Q: How does a small binder grip a surface of exposed aromatic rings, prolines and aliphatic side chains, with charged residues close by? That is the problem posed by this site on a DUF551 domain-containing protein from Acinetobacter.

The target sequence: MDIQRIKELALANGFKLKEQVSGNMDLNAYVYDFANAIEREVKAQAVPEWISVEDNLPEFDVPVLATNMKFKEGKFWWVFERCDSDDGWVWSRFGSCLNEAYCDDYEITHWMPLPNAPQEPAND

The starting minibinder: SVKEAFLERIRELLEEYRARAAAAETPEEKRRVAQELKDVFQREFRAVFDPMTMAERLELLSDFVQVTRAVENQ

A model of the two together, with the target as the first chain:
């Protein structure tokens, strides 16, 4: 959030401009510091932490953001699903509306949930 | 908006590649069609996601999942 927007919100909420050591009228520095800290806290709460597959696995057929942290520190991510297979289960790369596009044998090490996870199609 | 244009492009691509996969006569042709779609997603969509924050990416990916499900259910 930029400095001008912080000032607008603060003035709208009863804060006052004060004379600073520069001689300029402005908000005290701790008002800007507090606003930025609140913004960081809210944004941190909106993005889940990476979950290691060694700690937890997602439910089957639930699309999640996933990556391999062993490859370029997880720079290449996409949406995957944990899917049943004859030998247990596999990661399937999402976007397989063609049903025959299995993902390559990606090693997935970490995942995080997507917001507003899709529901199963149901008649009721 | 940029997000709406992206989602419309995704719908068009998924419908096109679904039709091409259905028209394909062999399993090898179907696999090639799927690989081409994967390559298009990687090439075209990274530029959309690269400037975004992770929160913005997660929201757009959730919308991408919804669009994909809608096409699959047609």
């Amino acid at each position: 959030m930029d400095i001008q927007r912080i000032k607008e919100l603060a003035l709208a909420n009863g804060f006052k401009l004060k004379e600073q050591v520069s001689g300029n009228m402005d908000l005290n520095a701790y008002v800007y510091d507090f606003a930025n800290a609140i913004e960081r806290e809210v944004k941190a709460q909106a993005v889940p932490e990476w979950i290691s597959v060694e700690d937890n696995l997602p439910e089957f057929d639930v699309p999640v953001l996933a990556t391999n942290m062993k490859f370029k520190e997880g720079k290449f991510w996409w949406v995957f699903e944990r899917c049943d297979s004859d030998d247990g289960w596999v990661w399937s790369r999402f976007g397989s509306c063609l049903n025959e596009a299995y993902c390559d044998d990606y090693e997935i090490t970490h995942w995080m949930p997507l917001p507003n996870a899709p529901q199963e199609p149901a008649n009721d | 908006s940029v997000k709406e244009a992206f989602l419309e492009r995704i719908r068009e691509l998924l419908e096109e590649y679904r039709a091409r996969a259905a028209a394909a006569e062999t399993p090898e042709e179907k696999r090639r069609v799927a690989q081409e779609l994967k390559d298009v997603f990687q090439r075209e969509f990274r530029a959309v996601f690269d400037p975004m924050t992770m929160a913005e990416r997660l929201e757009l990916l959730s919308d991408f999942v919804q669009v994909t499900r809608a096409v699959e259910n047609q």

A: It has to cover the greasy surface while leaving polar groups with partners or access to water. Here the binder's third helix lies across the target's W77, W78, V79, F94 and P115, with support from the first two helices. All structures and outcomes discussed here are model predictions, and none is an experimental measurement.

Q: Each mutant is compared with the template, the best design so far. What does L61V+R69L do to the starting binder?

A: The predicted effect is strongly negative, and the binder can no longer be placed reliably. Its L61 rests against the target's W77, W78 and V79, while its R69 meets F94 and forms a salt bridge with E81. Valine shortens the first side chain and leucine removes the second's charge; either or both could be responsible.

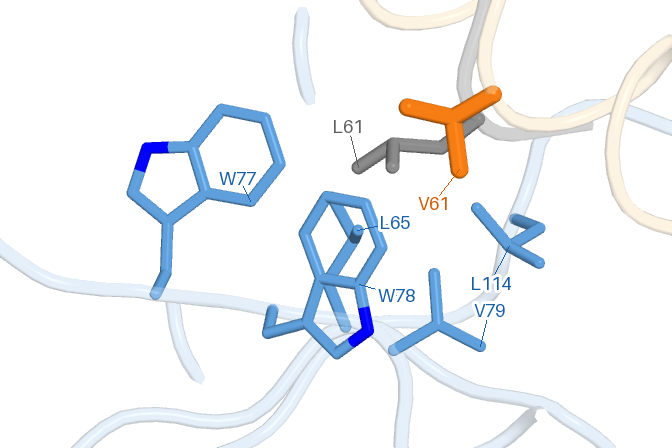
L61V beside the target's W77, W78 and V79, with the old side chain gray, the new one orange and target residues blue. These views use one predicted model apiece and draw its polar contacts as dashes; the text goes by what most predictions agree on, which may be fewer bonds.

Q: What about R57Y, also in the third helix?

A: This is a much poorer predicted binder, with an uncertain position on the target. The template's R57 lies against the target's W77. Arginine offers an indole ring both a flexible aliphatic stem and a positive charge, a combination that tyrosine presumably cannot replace.

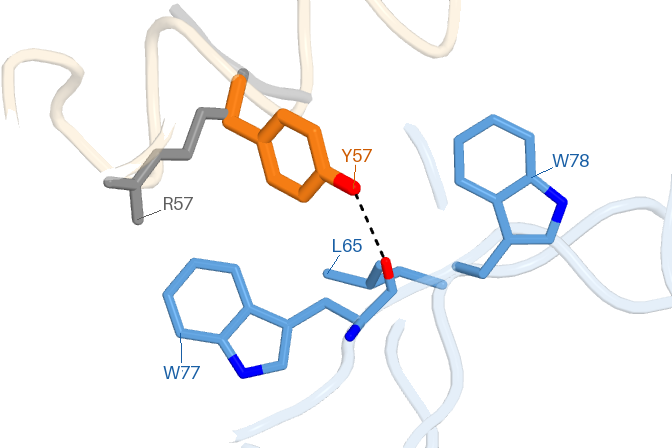
R57Y near the target's L65, W77 and W78.

Q: And S62A?

A: The prediction is essentially unchanged, so the template stays. The binder's S62 touches the target's P115 and hydrogen-bonds to its backbone. Alanine only grazes that proline, and the binder's L14 also leaves the target's C97. The hydrogen bond appears dispensable, perhaps because water bonds to serine about as well.

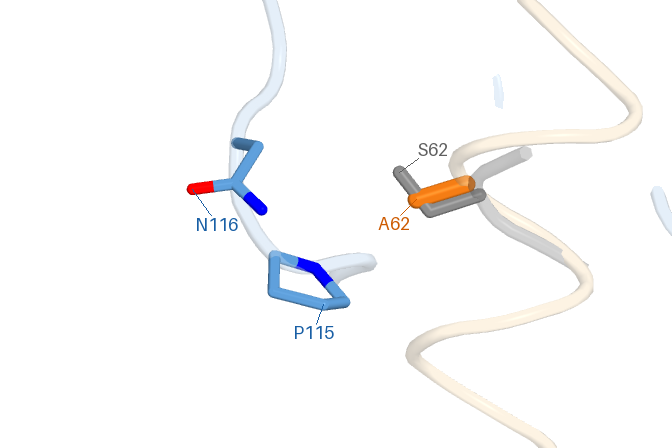
S62A beside the target's P115 and N116.

Q: How does R46H+E72A fare?

A: Its predicted effect is neutral, and it is not kept. The binder's R46 brushes the target's F76, and E72 skims S96 and C97; neither replacement holds a contact. The binder's L14 and R69 also lose touch with C97 and F94, respectively. These peripheral contacts seem to matter little.

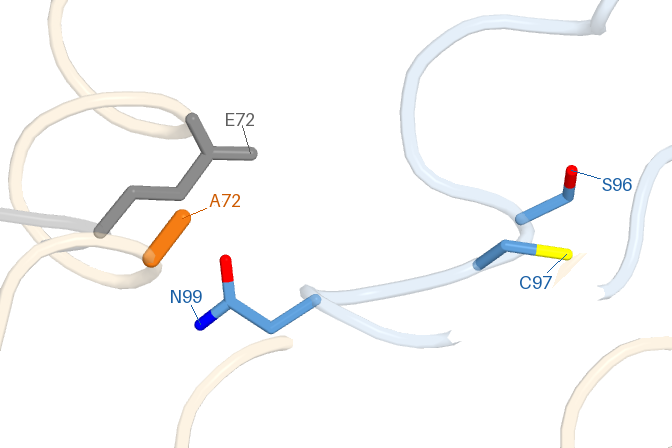
E72A near the target's S96, C97 and N99.

Q: What happens with F64Y?

A: It gives a better predicted binder and becomes the template. The binder's F64 sits against the target's W78 and F94. Tyrosine keeps both neighbors and reaches V79 too, suggesting that the slightly longer side chain fills this space more completely.

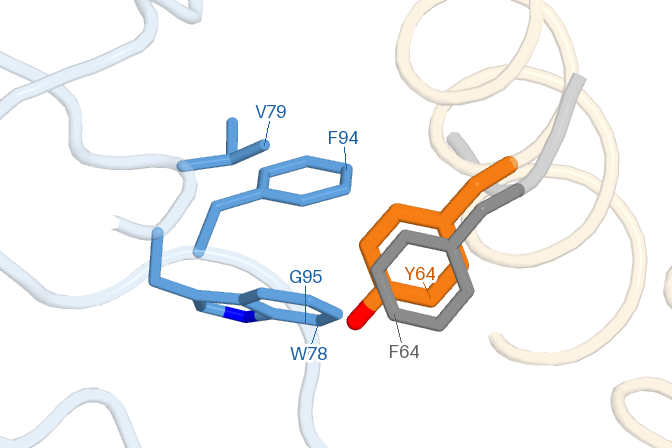
F64Y among the target's W78, V79, F94 and G95.

Q: What does K30L+F45Y do in the second helix?

A: Predicted binding stays about level, and neither mutation is retained. Either ring at binder position 45 leans on the target's W78. K30 has no lasting partner, whereas leucine lightly touches the target's L98 and E100. The binder's K38, which meets the target's R93 in this template, loses that contact.

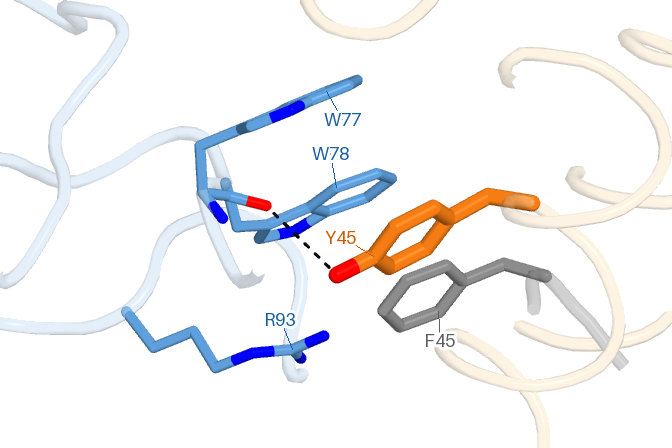
F45Y beside the target's W77, W78 and R93.

Q: And R18E+F45E?

A: The predicted effect is sharply negative. In the first helix, the binder's R18 contacts the target's C97, which glutamate fails to do. E45 still meets the target's W78 and gains a salt bridge with R93, while the binder's K38 shifts from R93 to Y102. Putting a charge against tryptophan may be costly, but the two mutations cannot be separated. A new salt bridge evidently guarantees nothing.

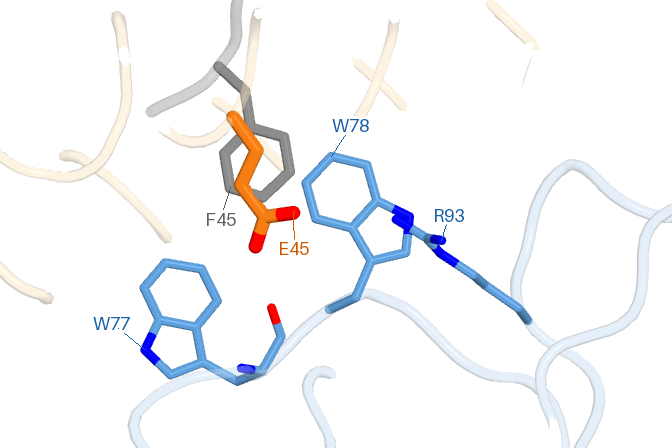
F45E with the target's W77, W78 and R93.

Q: What about S62M?

A: The mutant is a far poorer predicted binder. Methionine trades serine's contacts with the target's P115 for L114, and the whole binder shifts. Its L14 and L37 reach the target's F94, and L37 also meets L98, but M54, L58 and V65 lose the target's V47, M112 and F94, respectively. Since alanine is tolerated, bulk is the likely problem.

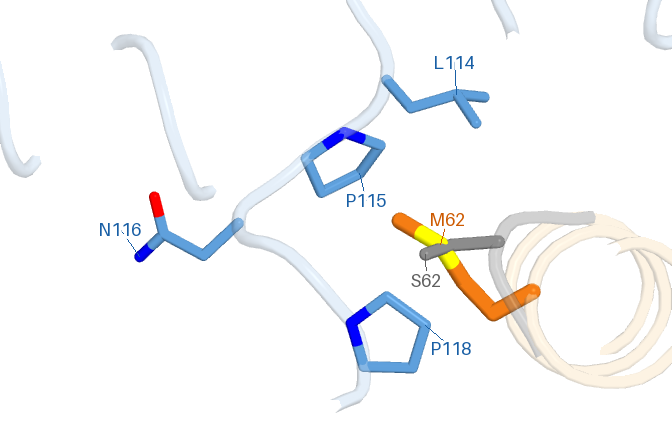
S62M near the target's L114, P115 and N116.

Q: How does T68V turn out?

A: Its predicted effect is positive, and it joins Y64 in the template. The binder's T68 contacts the target's F94; valine keeps that and adds G95. Swapping a hydroxyl for a methyl preserves the shape and probably suits this nonpolar neighborhood. The binder's Y64 now hydrogen-bonds to the F94 backbone, and its L37 reaches the target's C97.

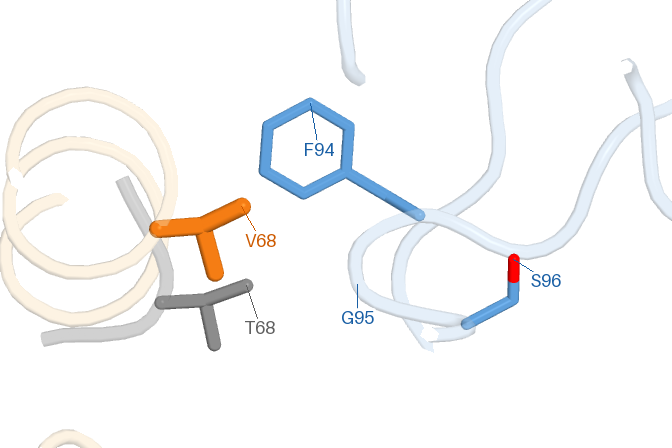
T68V beside the target's F94, G95 and S96.

Q: What comes of Q66L+R69Q?

A: A poorer predicted binder results. The binder's Q66 has a faint contact with the target's P118, which leucine drops. R69 now lies against the target's P63 and P118, whereas glutamine merely brushes F94. Arginine's reach may matter, though position 69 is never changed alone.

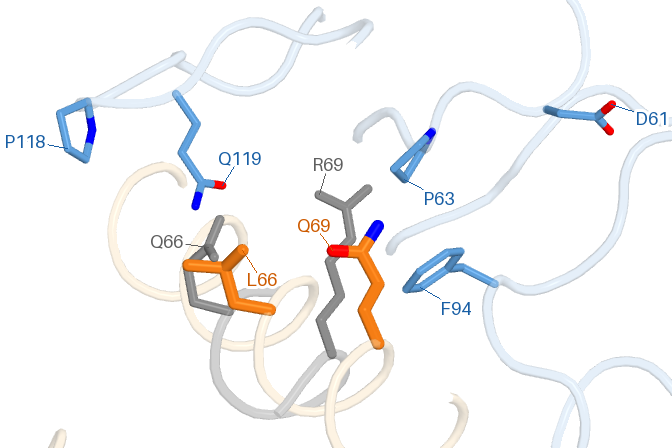
Q66L+R69Q near the target's P63, F94 and P118.

Q: And Y64F, with V68 present?

A: The predicted effect is strongly negative. Phenylalanine touches the target's W78 and F94, but gives up tyrosine's V79 contact and its hydrogen bond to the F94 backbone. The binder's R18, F49 and R69 also part from the target's C97, W78 and P118, respectively. Only a hydroxyl is removed, so that group seems to help seat the binder.

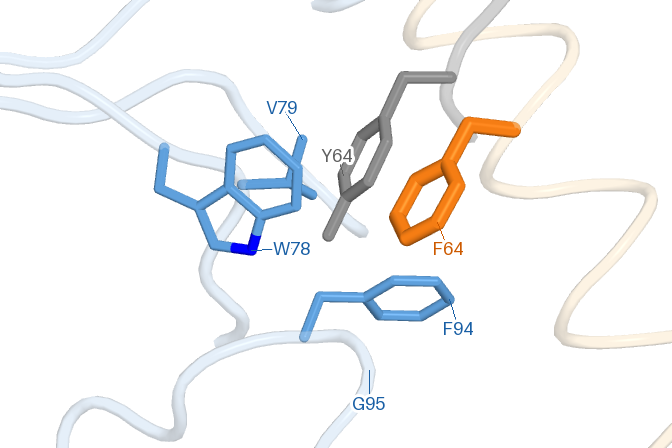
Y64F among the target's W78, V79 and F94.

Q: What does K38R do?

A: It makes a poorer predicted binder. The binder's K38 runs alongside the target's R93 and forms a salt bridge with D104. Arginine still touches R93 but loses the bridge, leaving two positive groups close together. Lysine seems better shaped to reach the acid.

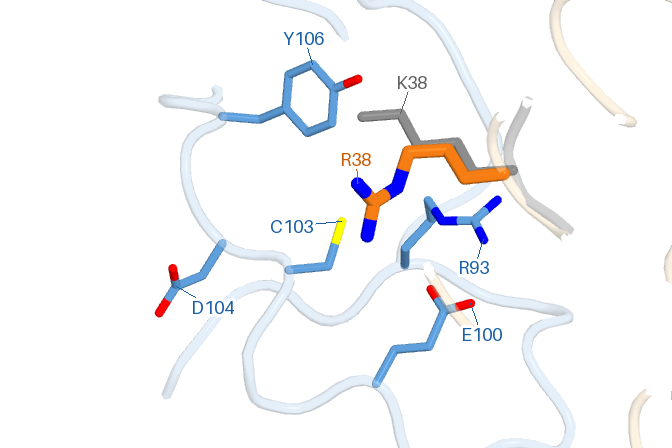
K38R near the target's R93 and D104.

Q: What about E56Y?

A: Here the predicted effect is markedly negative. Neither side chain at binder position 56 stays in touch with the target. Farther away, the binder's R18 and L37 lose the target's C97, and A34 loses L98. The local contacts do not explain why.

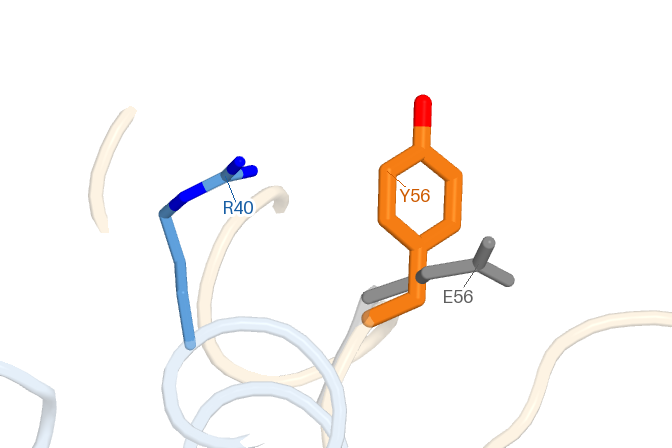
E56Y with the target's R40.

Q: And R57A?

A: This mutant is a much poorer predicted binder. Alanine still touches the target's W77, as arginine does, and the binder's F45 and M54 join it there. However, the binder's R18 and L37 leave the target's C97, and K38 leaves R93. Taken with R57Y, this suggests that arginine's length or charge matters beyond simply touching the ring.

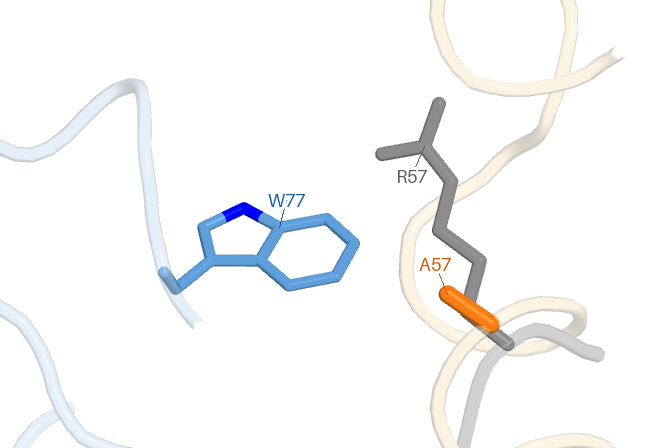
R57A beside the target's W77.

Q: How does L58M compare?

A: Its predicted effect is negative, and large. The binder's L58 nestles against the target's L65, M112 and P115. Methionine keeps these and adds P48 and L114, yet the binder's K38 loses its salt bridge with D104, and R69 loses P118. Branched leucine may set the helix at a more suitable angle or depth.

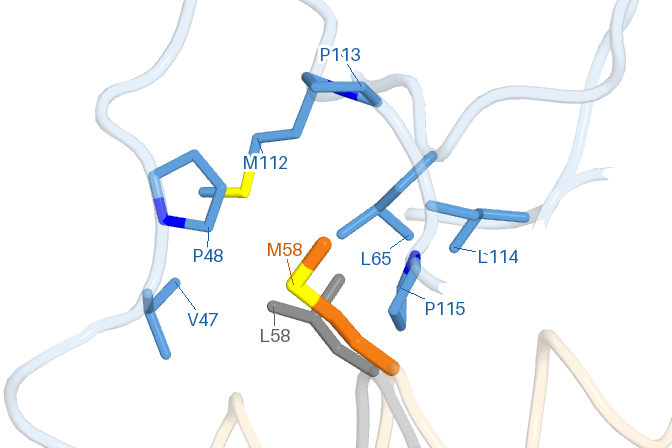
L58M among the target's P48, L65, M112, L114 and P115.

Q: What happens with A55S+D63Q?

A: It is a better predicted binder and becomes the template. The binder's A55 contacts the target's K43, while serine only skims V47. Neither aspartate nor glutamine at binder position 63 engages the target, and the binder's R69 loses P118. The contacts do not account for the gain. Glutamine generally suits helices better than aspartate, but neither mutation can be credited alone.

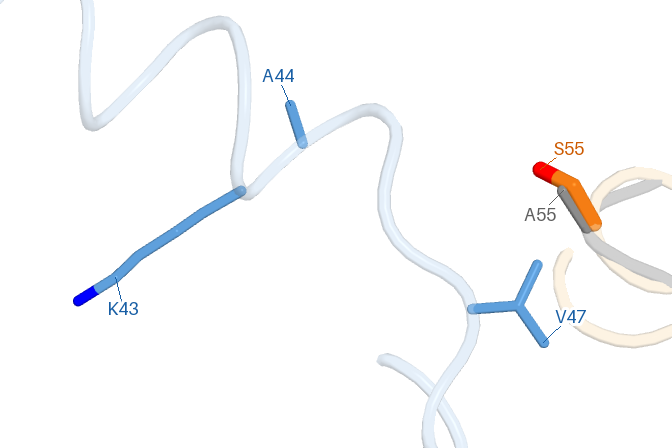
A55S near the target's K43, A44 and V47.

Q: Which design is best overall?

A: The one carrying A55S+D63Q+F64Y+T68V. It is a far better predicted binder than the start, with a confidently modelled interface.

Its sequence: SVKEAFLERIRELLEEYRARAAAAETPEEKRRVAQELKDVFQREFRAVFDPMTMSERLELLSQYVQVVRAVENQ

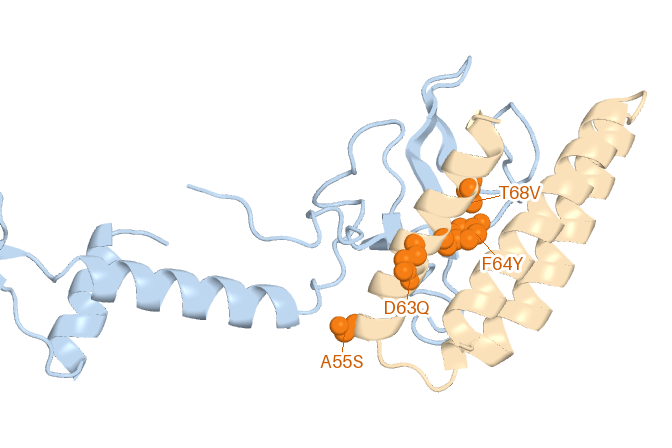
The final complex, with the target pale blue, the binder pale orange and side chains that differ from the start as orange spheres.

Q: What does this target want from a binder?

A: The predictions favor a closely fitted, largely nonpolar third helix. That means arginine at binder position 57 against the target's W77, leucine at 58 against L65, M112 and P115, and a small residue at 62 beside P115. Tyrosine is preferred at 64, meeting the target's W78, V79 and F94 and bonding to the F94 backbone, with valine at 68 over F94 and G95.

The binder's F49, M54, L61 and V65 complete this hydrophobic face, although none is varied alone. At the edge, lysine at 38 is favored for reaching the target's D104, while the binder's Y17, R18 and L37 gather around C97, and A34 and Q35 meet Y102.

The predictions argue against bulk at 62, methionine at 58, arginine at 38, tyrosine or alanine at 57, phenylalanine at 64 and, for unclear reasons, tyrosine at 56. They favor small refinements that preserve how the whole binder sits, since extra contacts in one place can come with losses across the interface.